# Mutating a nanobody against an EthD family reductase

Target, an EthD family reductase from a Gammaproteobacteria bacterium: MLKVLVLVHRRPGLTHEEFTRGYRDEVGPAVAQNVPGVIRYAQNHHPQQRDGSDAPWDGVGELWLADLAAWQRVQEFAASPAGQAVVDLEAKYIDRSRMTILVCDEVVMKDDGAEMPRPPQPLPADSGGAGGTASGA

Starting nanobody: QVQLVESGGGLVQAGGSLRLSCAASGSSLSDYPVGWYRQAPGKQRDFLAVILINGVTGYADSVKGRFTISRDNAKNTAYLQMNSLKVEDTAVYYCAAMTPDEDYEVYWGQGTQVTVSS

Structure prediction before any mutation:
Amino acid sequence: MLKVLVLVHRRPGLTHEEFTRGYRDEVGPAVAQNVPGVIRYAQNHHPQQRDGSDAPWDGVGELWLADLAAWQRVQEFAASPAGQAVVDLEAKYIDRSRMTILVCDEVVMKDDGAEMPRPPQPLPADSGGAGGTASGA
Amino acid sequence: QVQLVESGGGLVQAGGSLRLSCAASGSSLSDYPVGWYRQAPGKQRDFLAVILINGVTGYADSVKGRFTISRDNAKNTAYLQMNSLKVEDTAVYYCAAMTPDEDYEVYWGQGTQVTVSS
């Protein structure tokens, strides 16, 4: 299983609340509904350091992909007209010049089968902001 | 599978306007990104505009500010409003529904002719 991590900063001039709403409610659905080959997509909002202070990032996106071929299709999508529309939407909220993208091999060390903690579901979908194209494919 | 039928093409004078329609059957257009393309004789098919499933739009630079893509999910129809038409806009216009799944299939309409006279 391939994991893509996308560490994002809000665009200069946005409040945290403006960023959170746009990232969750506009970028999230666009990536979840339009980006090909994404098995699961999750956004991590308001990241905190171990001591409870704010992290340097405003959000962390996670994409689950089957393999490198799926990742290549995401990158090909990003170059397409539909992908460019997603990228332009991201640029309304995300400072793309400061985006960090990490392509990882995910190794699951524990899975107890229990329901994982997550925020109460006010979100329109089980996923949100772009890891690949939308958050920086 | 979705089937697409374009309409609204025709002859128009330069500076005029047309509205193209892309009626879908077999599936809901709300399930696809929808694009408009055109092809002039002897040229490759060019991208014009796209509307995503979440309603976000994108445009080619050559048509920004002149063309507007929209979608009416209740009528299962996408539109291309074309204003300030130029002779170089003369082409066959196609709508396309793009599957976001792994096979990337693109469903094309038959095309509608737009002719802009000077």

The site comprised two helical stretches of the target, roughly E26–N34 and R73–L89, and the V35–G37 loop. The nanobody approached mainly through CDR2 and CDR3, with framework F47 against target P81. Numbering is sequential along each chain, and all mutations are in the nanobody. Every structure and binding effect here was predicted from modelled interfaces, not measured.

## 1. N54Q and Y104D

In CDR2, N54 lay against target A30; in CDR3, Y104 covered target P36 and F77. The variant underperformed the start in silico and had no reliable pose. Replacing an aromatic ring with a carboxylate beside nonpolar residues may have hurt, although the longer glutamine could also have contributed.

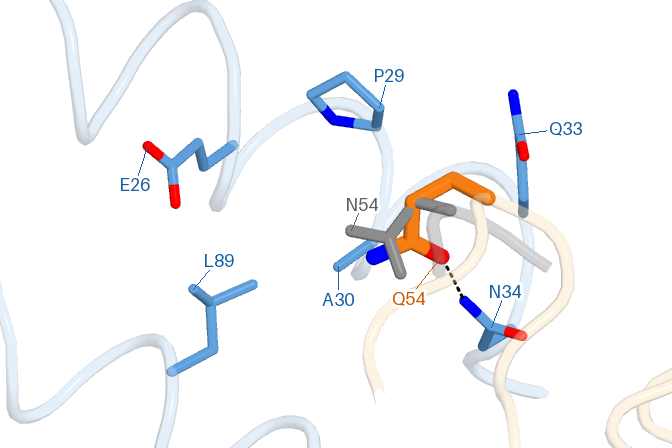
N54Q near target A30, Q33 and N34, with the old side chain gray, the new one orange and target residues blue. Only one of the repeated predictions is pictured each time, with dashes for its possible hydrogen bonds; the text counts only contacts that most of the models share.

## 2. Y104A

This mutation alone removed the ring touching target P36 and F77. The modelled interface deteriorated, and the nanobody could not be placed with confidence. A methyl group presumably covered too little of that hydrophobic patch.

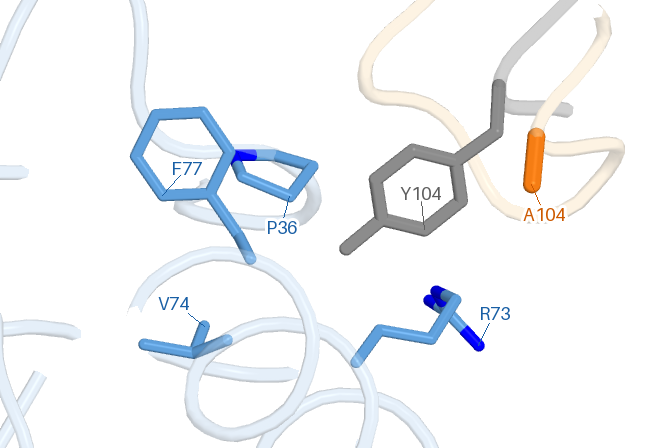
Y104A with target P36, R73 and F77.

## 3. V50D and L52V

Both CDR2 residues contacted target A82, and L52 also reached target N34, A85 and V86. The pair was predicted to be damaging. No convincing pose emerged, but a charge against alanine and a shorter side chain at 52 could each have spoiled the nonpolar packing.

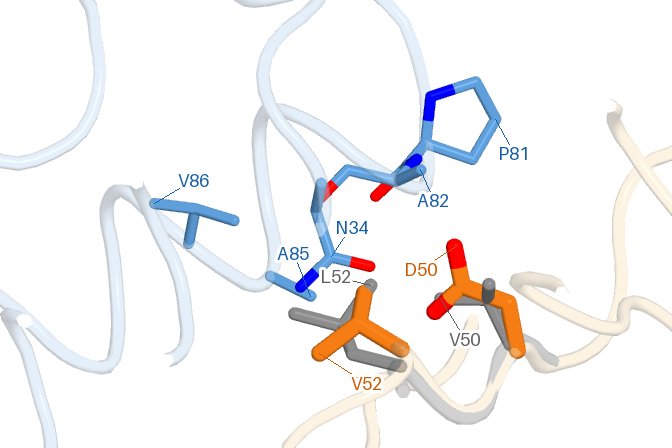
V50D and L52V laid onto the earlier design's pose, near target N34, A82, A85 and V86.

## 4. P100T and E102A

In CDR3, P100 rested on target N34, while E102 grazed target G37 and R73. The modelled interface improved greatly, making this the best design so far.

T100 kept the N34 contact and formed a backbone-to-backbone hydrogen bond with target G37, and A102 bonded through the backbone to target R73. Elsewhere, N54 gained a hydrogen bond to target N34, while Y104 gained packing on target E76 and a hydrogen bond to target S80. Unlike proline, threonine has a backbone NH to donate, which may have helped seat the loop, though neither mutation was tested alone.

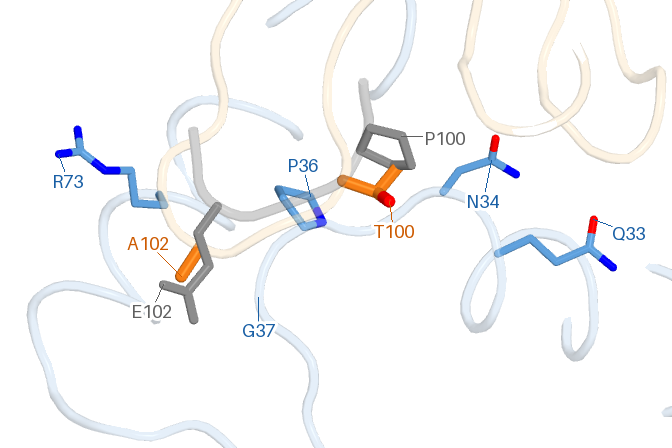
P100T and E102A with target N34, G37 and R73.

## 5. T99S and V106I

Within CDR3, T99 only brushed target P36, and V106 had no consistent target contact. The variant outperformed the best design so far in silico, so both mutations were kept. S99 and I106 touched no more than their predecessors, leaving the gain unexplained by their contacts.

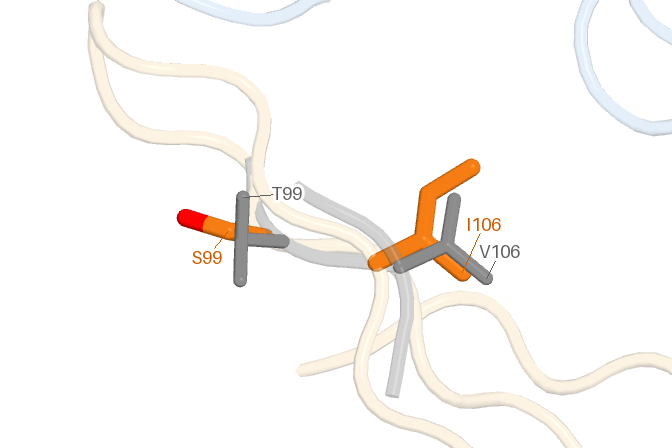
T99S and V106I, with no target residue near enough to draw.

## 6. A102T and Y104K

A102 had its backbone bond to target R73. By now, Y104 contacted target P36, R73, E76 and F77 and hydrogen-bonded to target S80. This variant was expected to be a much weaker binder and lacked a dependable pose. Lysine offered no flat ring and may have been repelled by target R73, while branched threonine could have disturbed the loop.

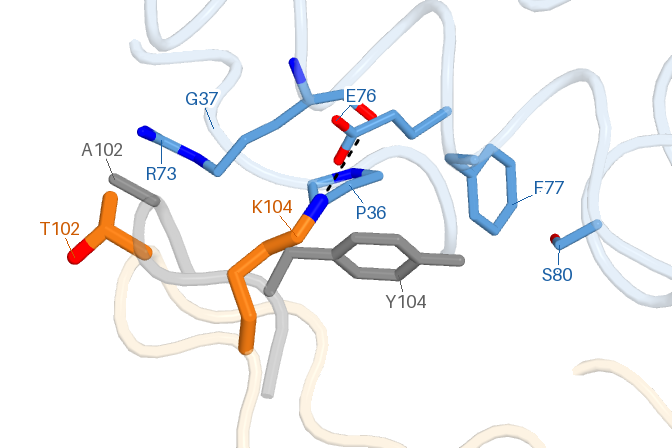
A102T and Y104K with target P36, R73, E76 and F77.

## 7. A102P and Y104F

These mutations again replaced the alanine bonded to target R73 and the tyrosine bonded to target S80. Together they were predicted to be highly damaging. F104 retained all the ring's packing partners but had no hydroxyl for S80; P102 lay against target G37 and lost the R73 bond. Either missing bond, or proline's rigidity, might have been responsible.

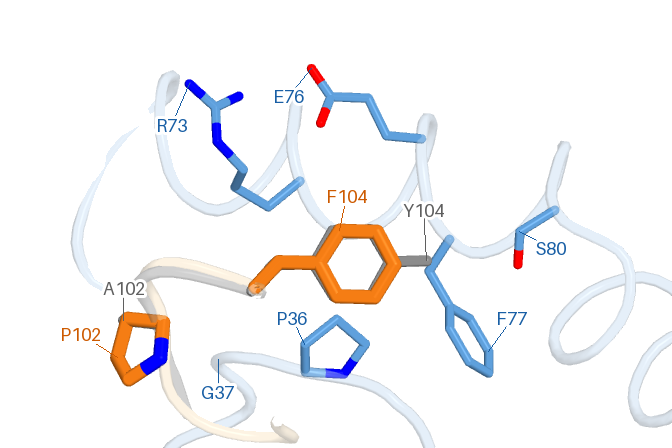
A102P and Y104F with target G37, R73, F77 and S80.

## 8. V50L and A102S

V50 sat against target A82, and A102 supplied the backbone bond to target R73. In silico, the variant underperformed by a wide margin, with no trustworthy pose. Leucine may have crowded the helix, but the serine's share of the effect remained unknown.

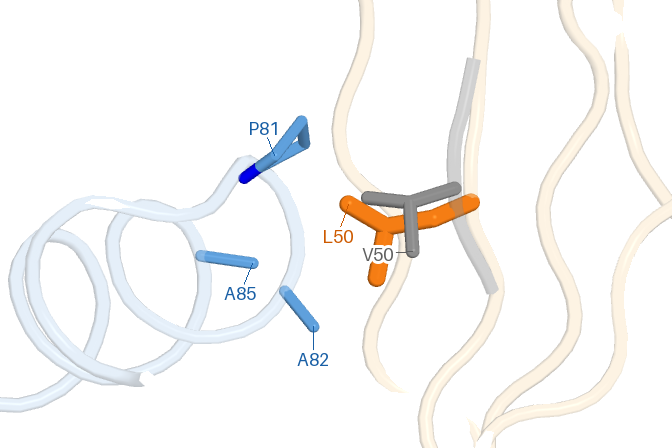
V50L with target P81, A82 and A85.

## 9. T57H and D101S

T57 in CDR2 made no lasting target contact, and D101 in CDR3 skimmed target P36 and G37. The result was a weaker predicted binder. Contacts at both positions were essentially unchanged and offered no explanation.

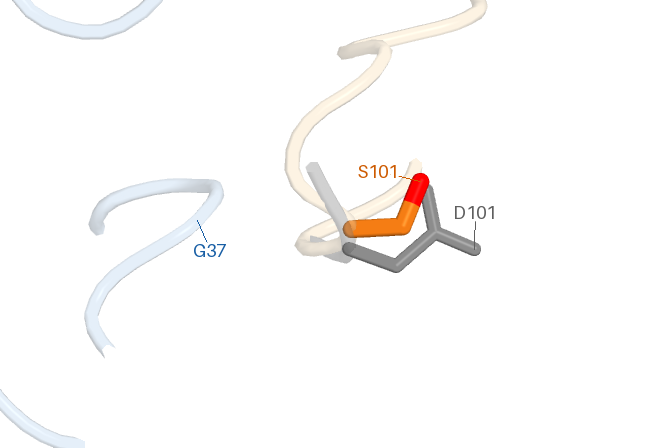
D101S beside target G37.

## 10. Y104I

This single mutation replaced the tyrosine spanning target P36, R73, E76, F77 and S80. The modelled interface deteriorated sharply. I104 reached only target P36 and R73, suggesting that hydrophobicity was not enough without tyrosine's broad ring and perhaps its hydroxyl.

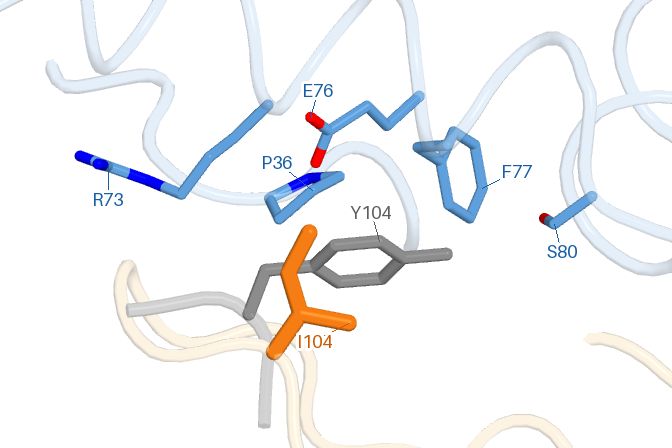
Y104I with target P36, R73, E76, F77 and S80.

## 11. V56P and T100A

V56 in CDR2 lightly touched target A85 and L89, while T100 contacted target N34 and bonded to the G37 backbone. A much weaker binder was expected from this pair.

P56 grazed only target L89, and A100 skimmed target Q33–G37 without the hydrogen bond. N54 also lost a backbone bond to target Q33, and Y104 lost target R73 and E76. Since alanine also has a backbone NH, threonine's side chain may have helped position the loop, though P56 could have shifted the interface too.

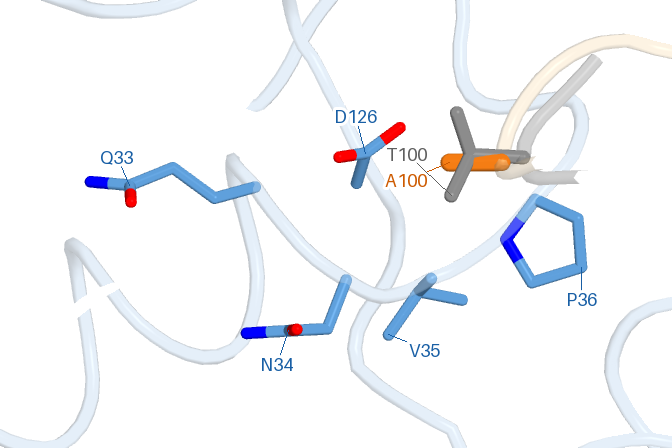
T100A with target Q33, N34, V35 and P36.

## 12. I53Q and N54Y

I53 lay against target Q33 and N34, with a backbone bond to N34. N54 touched target A30 and hydrogen-bonded to target Q33 and N34. The variant fell far behind in silico and gave no credible pose. Bulky tyrosine may have disrupted this bonding network, and glutamine may have packed less well than isoleucine.

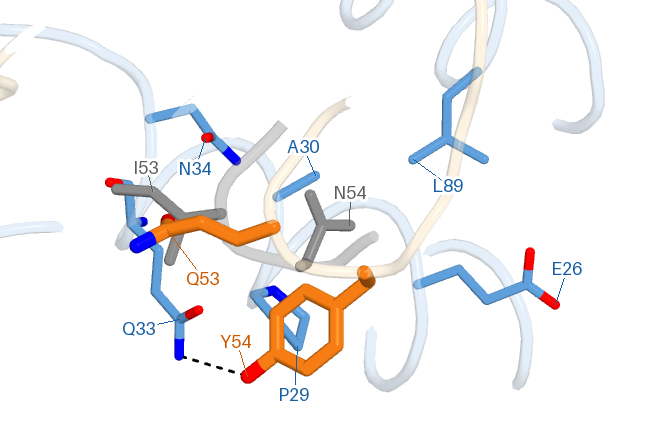
I53Q and N54Y with target A30, Q33 and N34.

## 13. V56Y and T100L

V56 had marginal contact with target A85 and L89, whereas T100 engaged target N34 and G37. Enlarging both was predicted to be severely damaging. The pose was too uncertain to interpret, though crowding at either position was plausible.

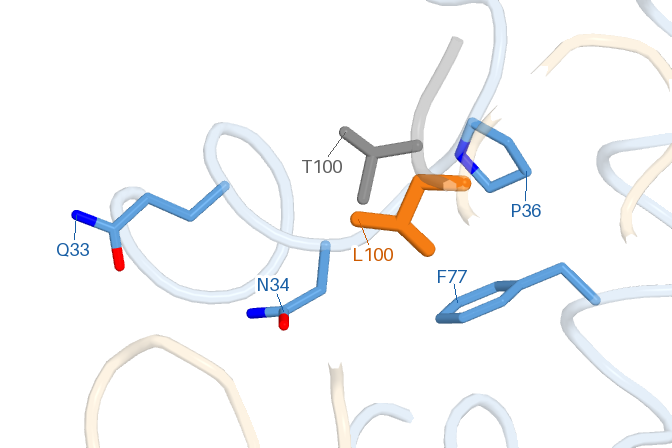
T100L with target Q33, N34, P36 and F77.

## 14. I53L and M98N

I53 contacted target Q33 and N34, and M98 in CDR3 just reached target A82. The modelled interface deteriorated. L53 preserved the packing and backbone bond, and N98 brushed target F77 and A82. Nanobody Y37 gained contact with target P81 while nanobody P33 lost target N34, hinting at a less favorable seating without identifying which mutation caused it.

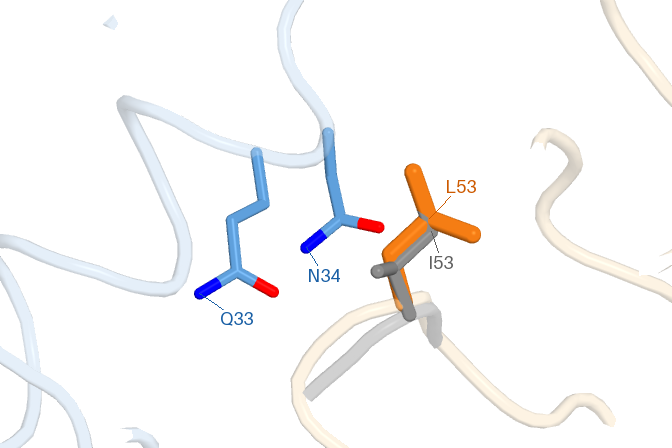
I53L with target Q33 and N34.

## 15. G58K

G58 in CDR2 had no persistent contact with the target. Lysine there was predicted to be advantageous and was carried forward. K58 packed along target Q84 and A85 and formed a salt bridge with target D88. Its long aliphatic stem and positive tip probably suited this stretch, extending the interface to an acid that glycine could not reach.

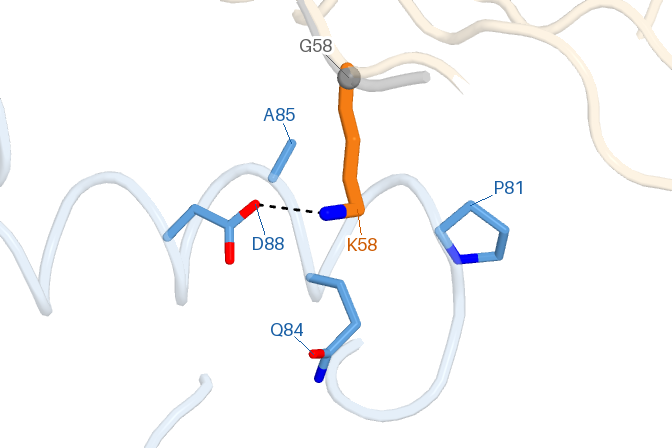
G58K with target Q84, A85 and D88.

## 16. P33R

In CDR1, P33 rested against target N34. The arginine variant was expected to bind far more weakly, and no reliable pose was found. A long, charged side chain probably fitted poorly beside N34, which CDR2 and CDR3 already surrounded; losing proline's rigidity may also have mattered.

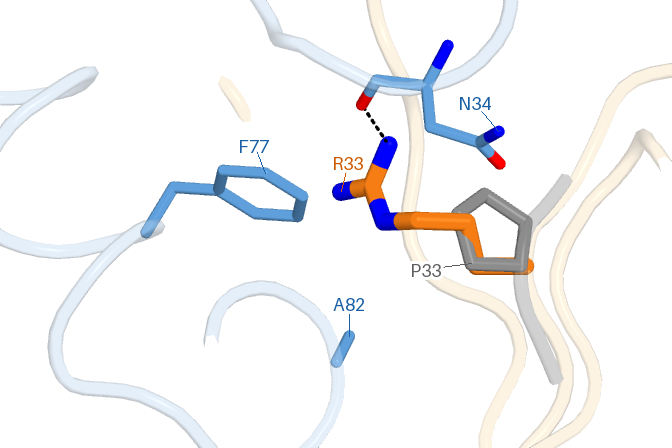
P33R with target N34, F77 and A82.

## What the predictions favor on this target

The best design overall was variant 15, carrying G58K, T99S, P100T, E102A and V106I. It far outperformed the start in silico and had a confidently modelled interface.

Final nanobody: QVQLVESGGGLVQAGGSLRLSCAASGSSLSDYPVGWYRQAPGKQRDFLAVILINGVTKYADSVKGRFTISRDNAKNTAYLQMNSLKVEDTAVYYCAAMSTDADYEIYWGQGTQVTVSS

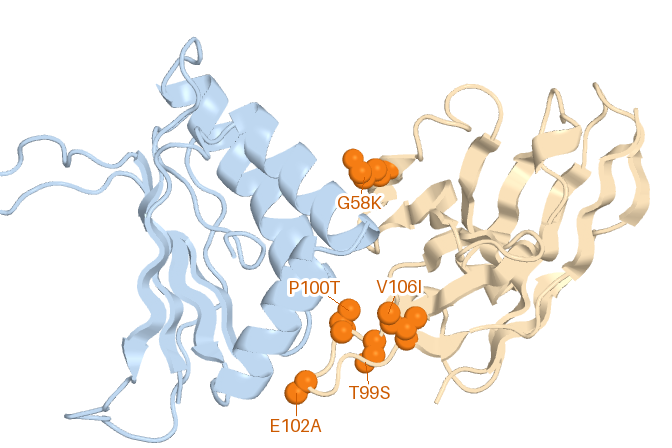
The final complex, with the target pale blue, the nanobody pale orange and the side chains that differ from the start as orange spheres.

The predictions favor surrounding target N34 with compact side chains and hydrogen bonds, supplied here by nanobody P33, L52, I53, N54 and T100. In CDR3, they favor T100 and A102 together, with backbone bonds to target G37 and R73. Position 104 appears to need a broad aromatic ring over target P36 and F77. Tyrosine did best, although its bond to target S80 was absent from the final model.

Along target P81–D88, the models favor nonpolar packing from nanobody F47, V50 and L52, plus a long, positive side chain at 58 for target D88. S99 and I106 helped as a pair, for unclear reasons.

The clearest changes to avoid, each predicted to be damaging alone, are alanine or isoleucine at 104 and arginine at 33. Evidence against charge at 50 or 104, extra bulk at 50, 54, 56 or 100, and proline at 56 or 102 is less certain, because it came only from paired mutations.